A helical minibinder against a CopZ zinc binding domain-containing protein

The starting design is a 72-residue helical minibinder that lays its first and fourth helices against the target, a CopZ zinc binding domain-containing protein from Pseudomonadota.

Target: MNDCCKKKDDAENGNTEGEFSKKASTSHCCPSNGKPYKSVKRKTLLHHILKPWSHRISIQDYFFCTDPKCDVVYFGEDDSVVHTDELRTTVWQKSSDKNAAICYCFGISKALAQLDKNIKNFVKEQTKQSNCSCETSNPSGRCCLKDFPK

Starting design: QDIWEKIYEKILRKYLGSPEYLESLKKMTEEEFMEDIKELVKELPKEEAKEFLNFAKNVFKILKADAEEENQ

A model of the two together, with the target as the first chain:
């Protein structure tokens, strides 16, 4: 029962001007499951939506739902939604296929990462050399290293 | 429908496939962007081309806003 859809704004309002050059990360609750999720850049979702002309993508913040039991992948501040079947990409959080990629830059699946412990180190080295484009290749827009199995 | 998807994939590859797309977008005008897109939609019927161009214009505005927010 710990839904955050009605978060209180404790900023009394916009008085955070002292350091407003830094945009704080925001979260918003998924319209389907009521749980809070982190923002994602618009260029990320524009990269993965199969037919973006069928959606009213606008200048607003968007968020990425990670719940494996929820069909919503992206949602906006206006509660508009983009579902799993509206993407060109298989989002591993929504898929039971262990051959789905967890590292989209190099096409590394969860199954492969579980079998070969050295592959995470390979990705880590490639990331250090700036050979990864996670901001657009990963549907979450974030680095994939935290998604590798232990 | 398949044609629209193919055109959009070309747009993604050209403008979103490079780590430095942000600098390109900061320097690009809407007119320059739309000239590129007009070439891509030549194969579409005129009414579909109009619809796609309106969509592409919106995409440019969104990406431009992203680029400007990252300047902070």
């Amino acid at each position: 029962m710990n839904d955050c859809c009605k978060k209180k704004d404790d900023a009394e309002n916009g008085n955070t001007e002292g350091e407003f050059s830094k945009k704080a990360s925001t979260s918003h609750c998924c319209p389907s499951n009521g749980k809070p999720y982190k923002s994602v850049k618009r260029k990320t979702l524009l990269h993965h939506i199969l037919k973006p002309w069928s959606h009213r993508i606008s200048i607003q913040d968007y968020f990425f739902c990670t719940d494996p039991k929820c069909d919503v992948v992206y949602f906006g501040e206006d509660d508009s939604v983009v579902h799993t079947d509206e993407l060109r990409t298989t989002v591993w959080q929504k898929s039971s296929d262990k051959n789905a990629a967890i590292c989209y830059c190099f096409g590394i699946s969860k199954a492969l990462a579980q079998l070969d412990k050295n592959i995470k180190n390979f990705v880590k080295e490639q990331t250090k050399q700036s050979n990864c484009s996670c901001e657009t290749s990963n549907p979450s827009g974030r680095c994939c290293l935290k998604d590798f199995p232990k | 429908q398949d044609i629209w998807e193919k055109i959009y994939e070309k747009i993604l590859r050209k403008y979103l496939g490079s780590p430095e797309y942000l600098e390109s977008l900061k320097k690009m005008t809407e007119e320059e962007f739309m000239e590129d897109i007009k070439e891509l939609v030549k194969e579409l019927p005129k009414e579909e081309a109009k619809e796609f161009l309106n969509f592409a214009k919106n995409v440019f505005k969104i990406l431009k806003a992203d680029a400007e927010e990252e300047n902070q």

Binder residues W4, E5, Y8, F52 and F55 gather around target W53, and Y8 also hydrogen-bonds to the backbone of target L46. Binder I62 and L63 lie against that leucine, while D66, E69 and E70 form salt bridges along target K41, R42 and K43. Every structure and binding effect here is computed, and none is measured. Each step changes the current lead, initially this design.

How do E5I, Y8L, L63W and Q72S change predicted binding? They erode it sharply, leaving no reliable pose. Isoleucine cannot keep E5's salt bridge to target K51, and leucine lacks Y8's ring and hydroxyl. Either loss could matter, as could the bulk of W63.

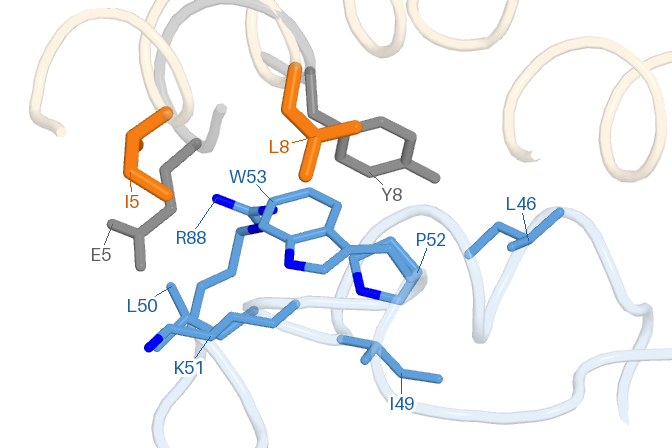
Y8L and E5I overlaid on the earlier pose near target L46, K51 and W53, with old side chains gray, new ones orange and target residues blue. Dashes in these pictures mark polar contacts in a single prediction; the description keeps to bonds found in a majority of the models.

Might a variant with L16F, F55L, L63K and E69I be expected to bind more poorly? Yes, far more poorly, and its placement is uncertain. It gives up F55's ring against target P52 and W53 and E69's salt bridge to target R42. Lysine at 63 may also repel target K43.

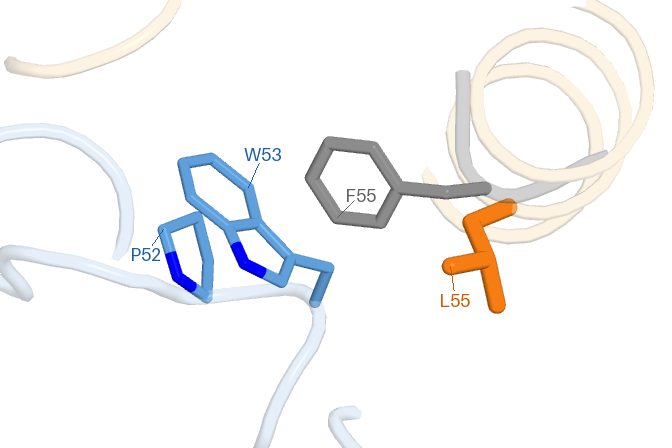
F55L overlaid on the earlier pose beside target P52 and W53.

Is the binder predicted to be worse after L12V, N58F, D66I and E69D? Yes, much worse, with no trustworthy pose. D66 pairs with target R42 and hydrogen-bonds to the backbone of target K43, and an isoleucine side chain can do neither. That is a plausible cause, though the other changes may contribute.

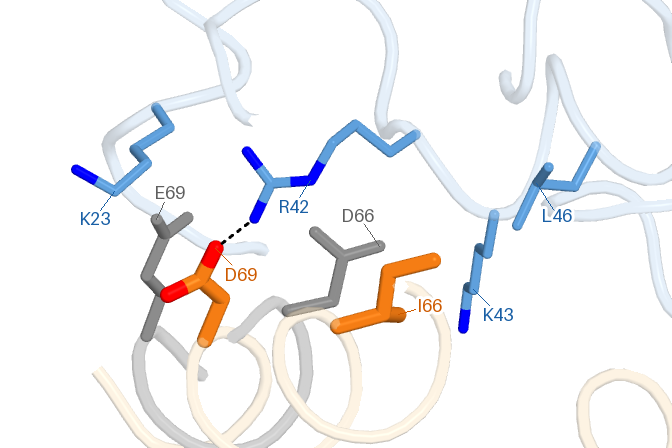
D66I and E69D with target R42, K43 and L46.

Would E5L and Y8F hurt the modelled grip? Yes, they would weaken it. L5 lies against target L50 and W53, and F8 against target L46, P52 and W53, but the salt bridge to target K51 and the hydrogen bond to target L46 disappear. Hydrophobic contact apparently does not repay the loss of these polar links.

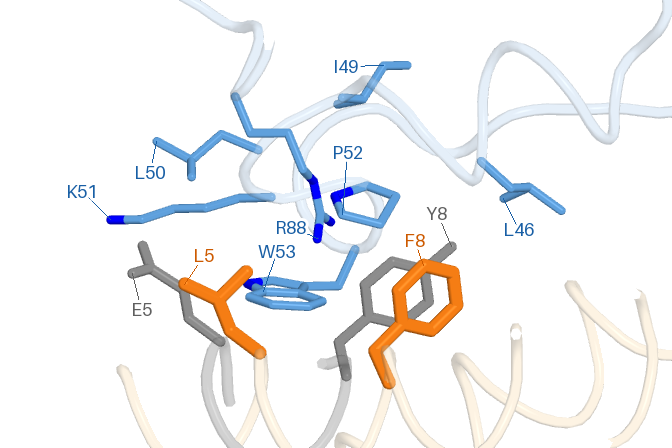
Y8F and E5L near target L46, L50, K51 and W53.

What do Y8Q and L63A do to predicted binding? They reduce it greatly, and no clear pose emerges. Glutamine offers no ring to target P52 and W53, and alanine is probably too short to reach target K43 and L46 as leucine does.

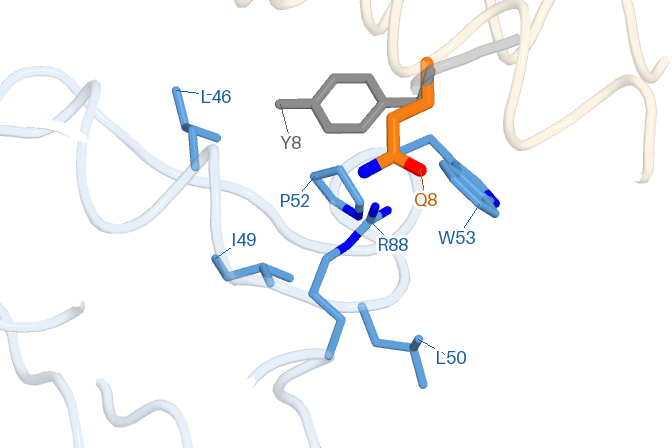
Y8Q near target L46, P52 and W53.

Should we expect poorer binding from W4L, L12M, L40M and F55H? Yes, far poorer, without a dependable pose. W4 and F55 both touch target W53, so a smaller leucine and a more polar histidine may strip that tryptophan of its cover.

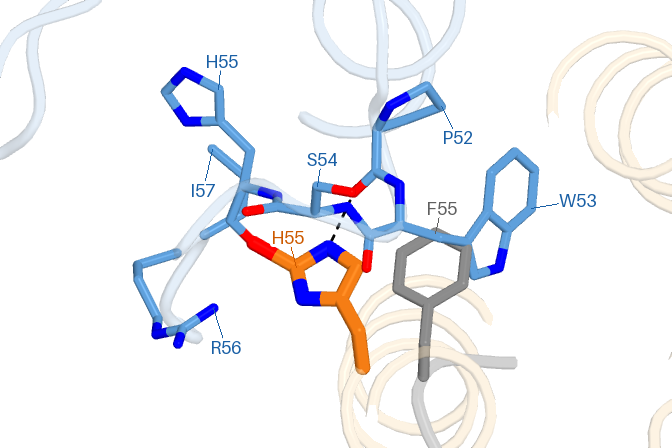
F55H beside target P52 and W53.

Is the variant with K61L, I62H, E70W and Q72M a worse binder than the current lead in the prediction? Yes, by a wide margin, and its position is unresolved. Histidine may fit badly where I62 nestles among target R42, L46, I57 and S58, and tryptophan cannot keep E70's salt bridges to target K41 and K43.

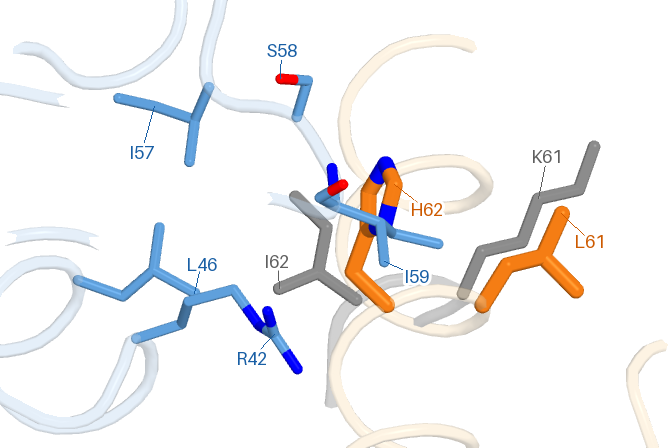
I62H and K61L overlaid on the earlier pose near target L46, I57 and I59.

Would E5R and F55V loosen the predicted hold? Yes, severely, leaving no credible pose. Arginine puts a positive charge where glutamate pairs with target K51, and valine removes the ring beside target P52 and W53. The two effects cannot be separated.

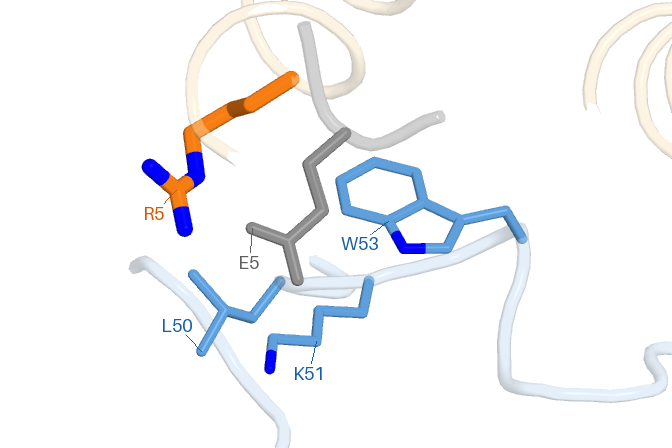
E5R near target L50, K51 and W53.

How is binding expected to respond to L12P and E69S? It falls steeply, and the binder finds no convincing placement. Proline probably disrupts the first helix where L12 meets target H47, while serine forfeits the salt bridge to target R42.

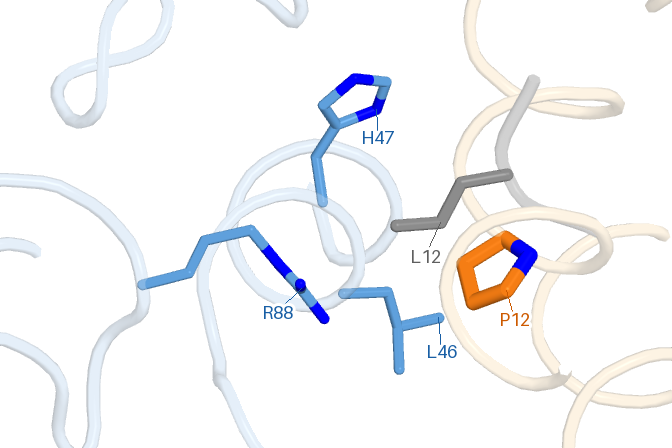
L12P overlaid on the earlier pose near target L46 and H47.

Might the L12M and D66E variant be expected to bind more poorly? No, it should bind better, and it becomes the current lead. E66 loses the salt bridge to target R42 but lies along target K41, R42 and K43, hydrogen-bonding to the backbone of the latter two. Glutamate's extra carbon may give it the reach. M12 only grazes target L46 and H47, while binder L16 now settles against both. Neither change alone can take the credit.

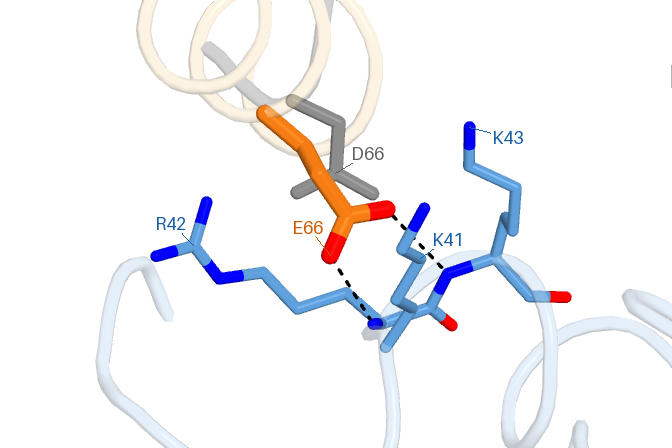
D66E beside target K41, R42 and K43.

Does the prediction make the binder worse after E5D, M12N, I62S and L63D? Yes, far worse than the current lead, with no reliable pose. Serine and aspartate replace hydrophobic side chains facing target L46, I57 and I59, likely a poor exchange. The shorter D5 may also struggle to reach target K51.

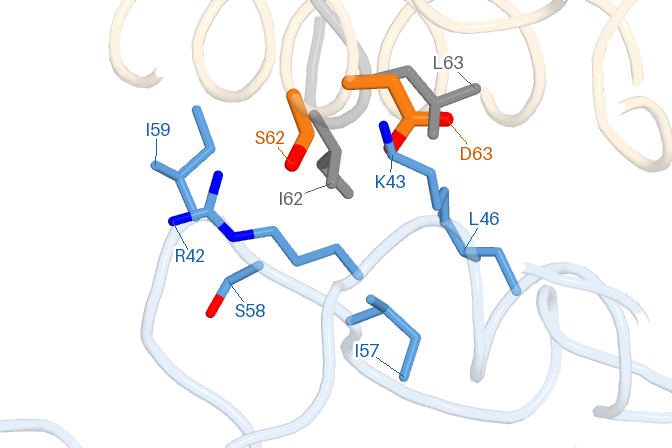
I62S and L63D overlaid on the earlier pose near target L46, I57 and I59.

Would I62P and E66W hurt the computed grip? Yes, badly. The binder adopts a different pose, with both new residues against target W53, away from their old partners around target R42. Proline may distort the fourth helix, and tryptophan cannot reproduce glutamate's bonds to the target backbone.

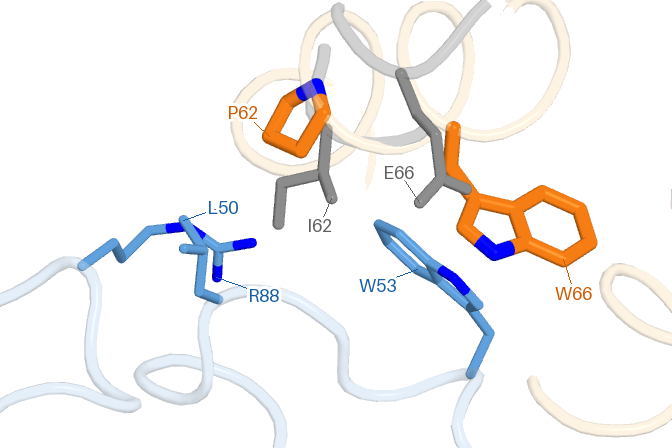
I62P and E66W near target L50, W53 and R88, with the old binder overlaid on the new pose.

How do L16E and L22F alter modelled binding? They weaken it. F22 gains contact with target K43 and T136, but E16 keeps only target H47, losing target L46 and a backbone hydrogen bond to target T136. Binder E66 also loses its packing against target K43. A charge may be unwelcome at position 16.

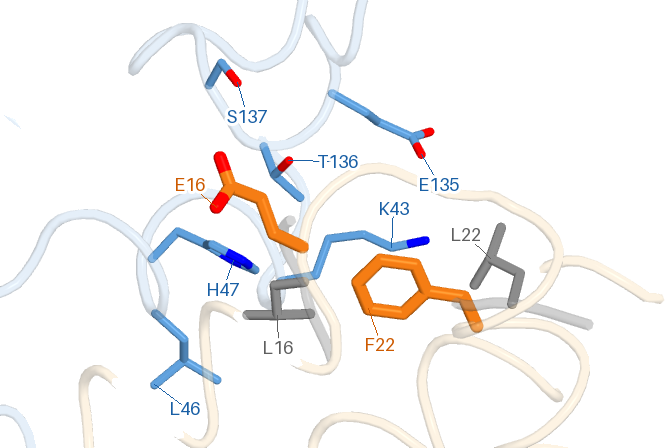
L16E and L22F near target K43, H47 and T136.

Is poorer binding expected with P19G, A65Y, E69L and E70K? Yes, much poorer, and the pose is uncertain. Both acids that pair with target K41, R42 and K43 are gone, and lysine probably repels that patch. Tyrosine may also crowd target I59, which A65 touches.

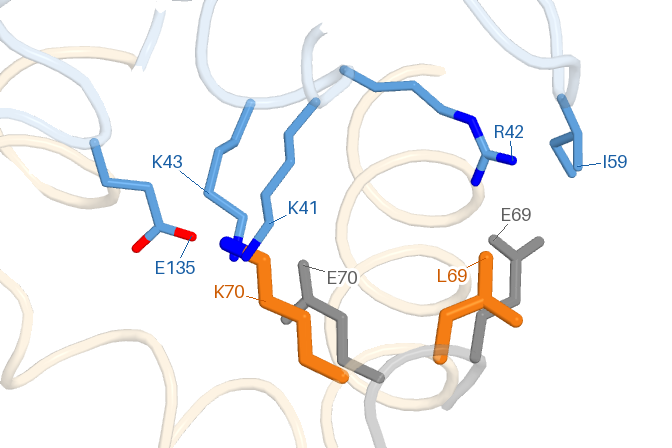
E70K and E69L overlaid on the earlier pose near target K41, R42 and K43.

Is the binder worse after R13E, L22W, A56M and N58Q? No, it is predicted to bind better, and this variant becomes the current lead. W22 rests against target K43, which leucine only brushed, and its broad ring may suit lysine's long side chain. E13 scarcely meets target H47, and M56 and Q58 make no lasting target contact. Elsewhere, binder E9 regains its salt bridge to target R88, and I62 picks up target L46 as L16 loses it. No single cause is isolated.

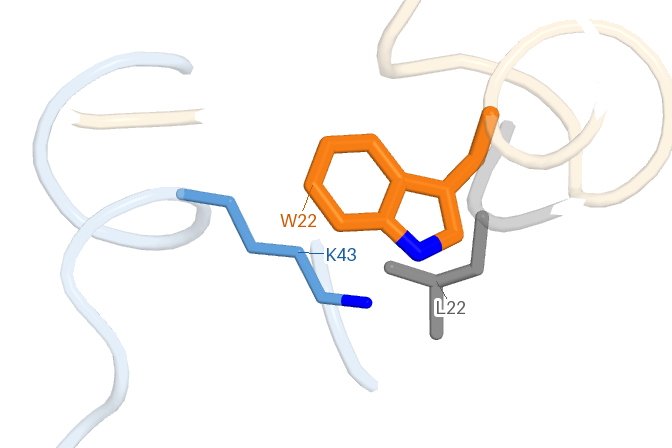
L22W beside target K43, with the old binder overlaid on the new pose.

Would K6R, L16V, T29S and E47K hurt the predicted grip? No, binding should hold about steady, and the current lead stays. V16 keeps leucine's contacts with target K43, H47 and T136, though not the backbone hydrogen bond, and binder M12 gains target L46. The other changed positions have no consistent target contact, which may explain the tolerance.

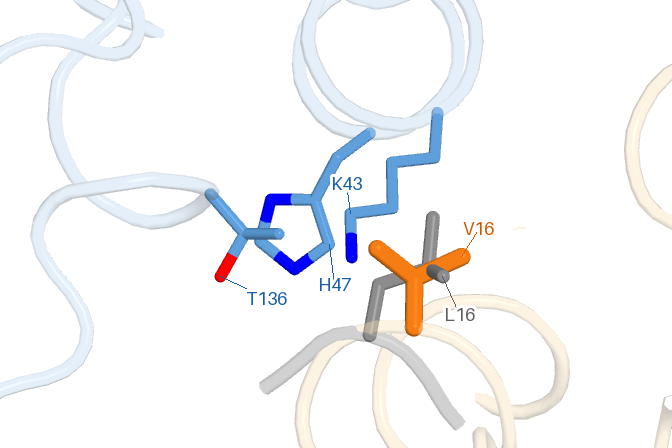
L16V near target K43, H47 and T136.

The best design therefore carries L12M, R13E, L22W, A56M, N58Q and D66E. It is predicted to bind far better than the start, and its modelled interface is a confident one.

Final design: QDIWEKIYEKIMEKYLGSPEYWESLKKMTEEEFMEDIKELVKELPKEEAKEFLNFMKQVFKILKAEAEEENQ

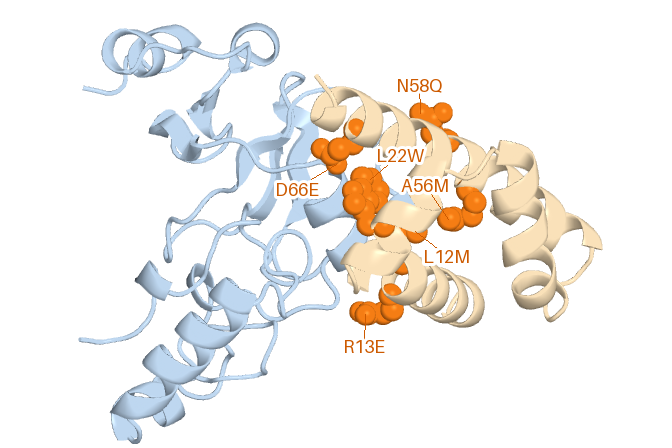
The final complex, with the target pale blue, the binder pale orange and side chains that differ from the start as orange spheres.

What does this target want from a binder? Since the changes come in groups, preferences at single positions are inferences. Around target P52 and W53, the predictions favor aromatic binder residues W4, Y8 and F55, with tyrosine's hydroxyl available to the backbone of target L46. They favor hydrophobic I62 and L63 over target L46, a small A65 beside target I59, leucine or valine at 16 near target H47, and tryptophan at 22 against target K43.

Around that core they favor acids: E5 for target K51, E9 for target R88, and E66, E69 and E70 along target K41, R42 and K43, with E66 reaching the backbone. They disfavor removing or reversing those charges, shrinking the aromatic residues, making positions 62 and 63 polar, and putting proline within the contacting helices.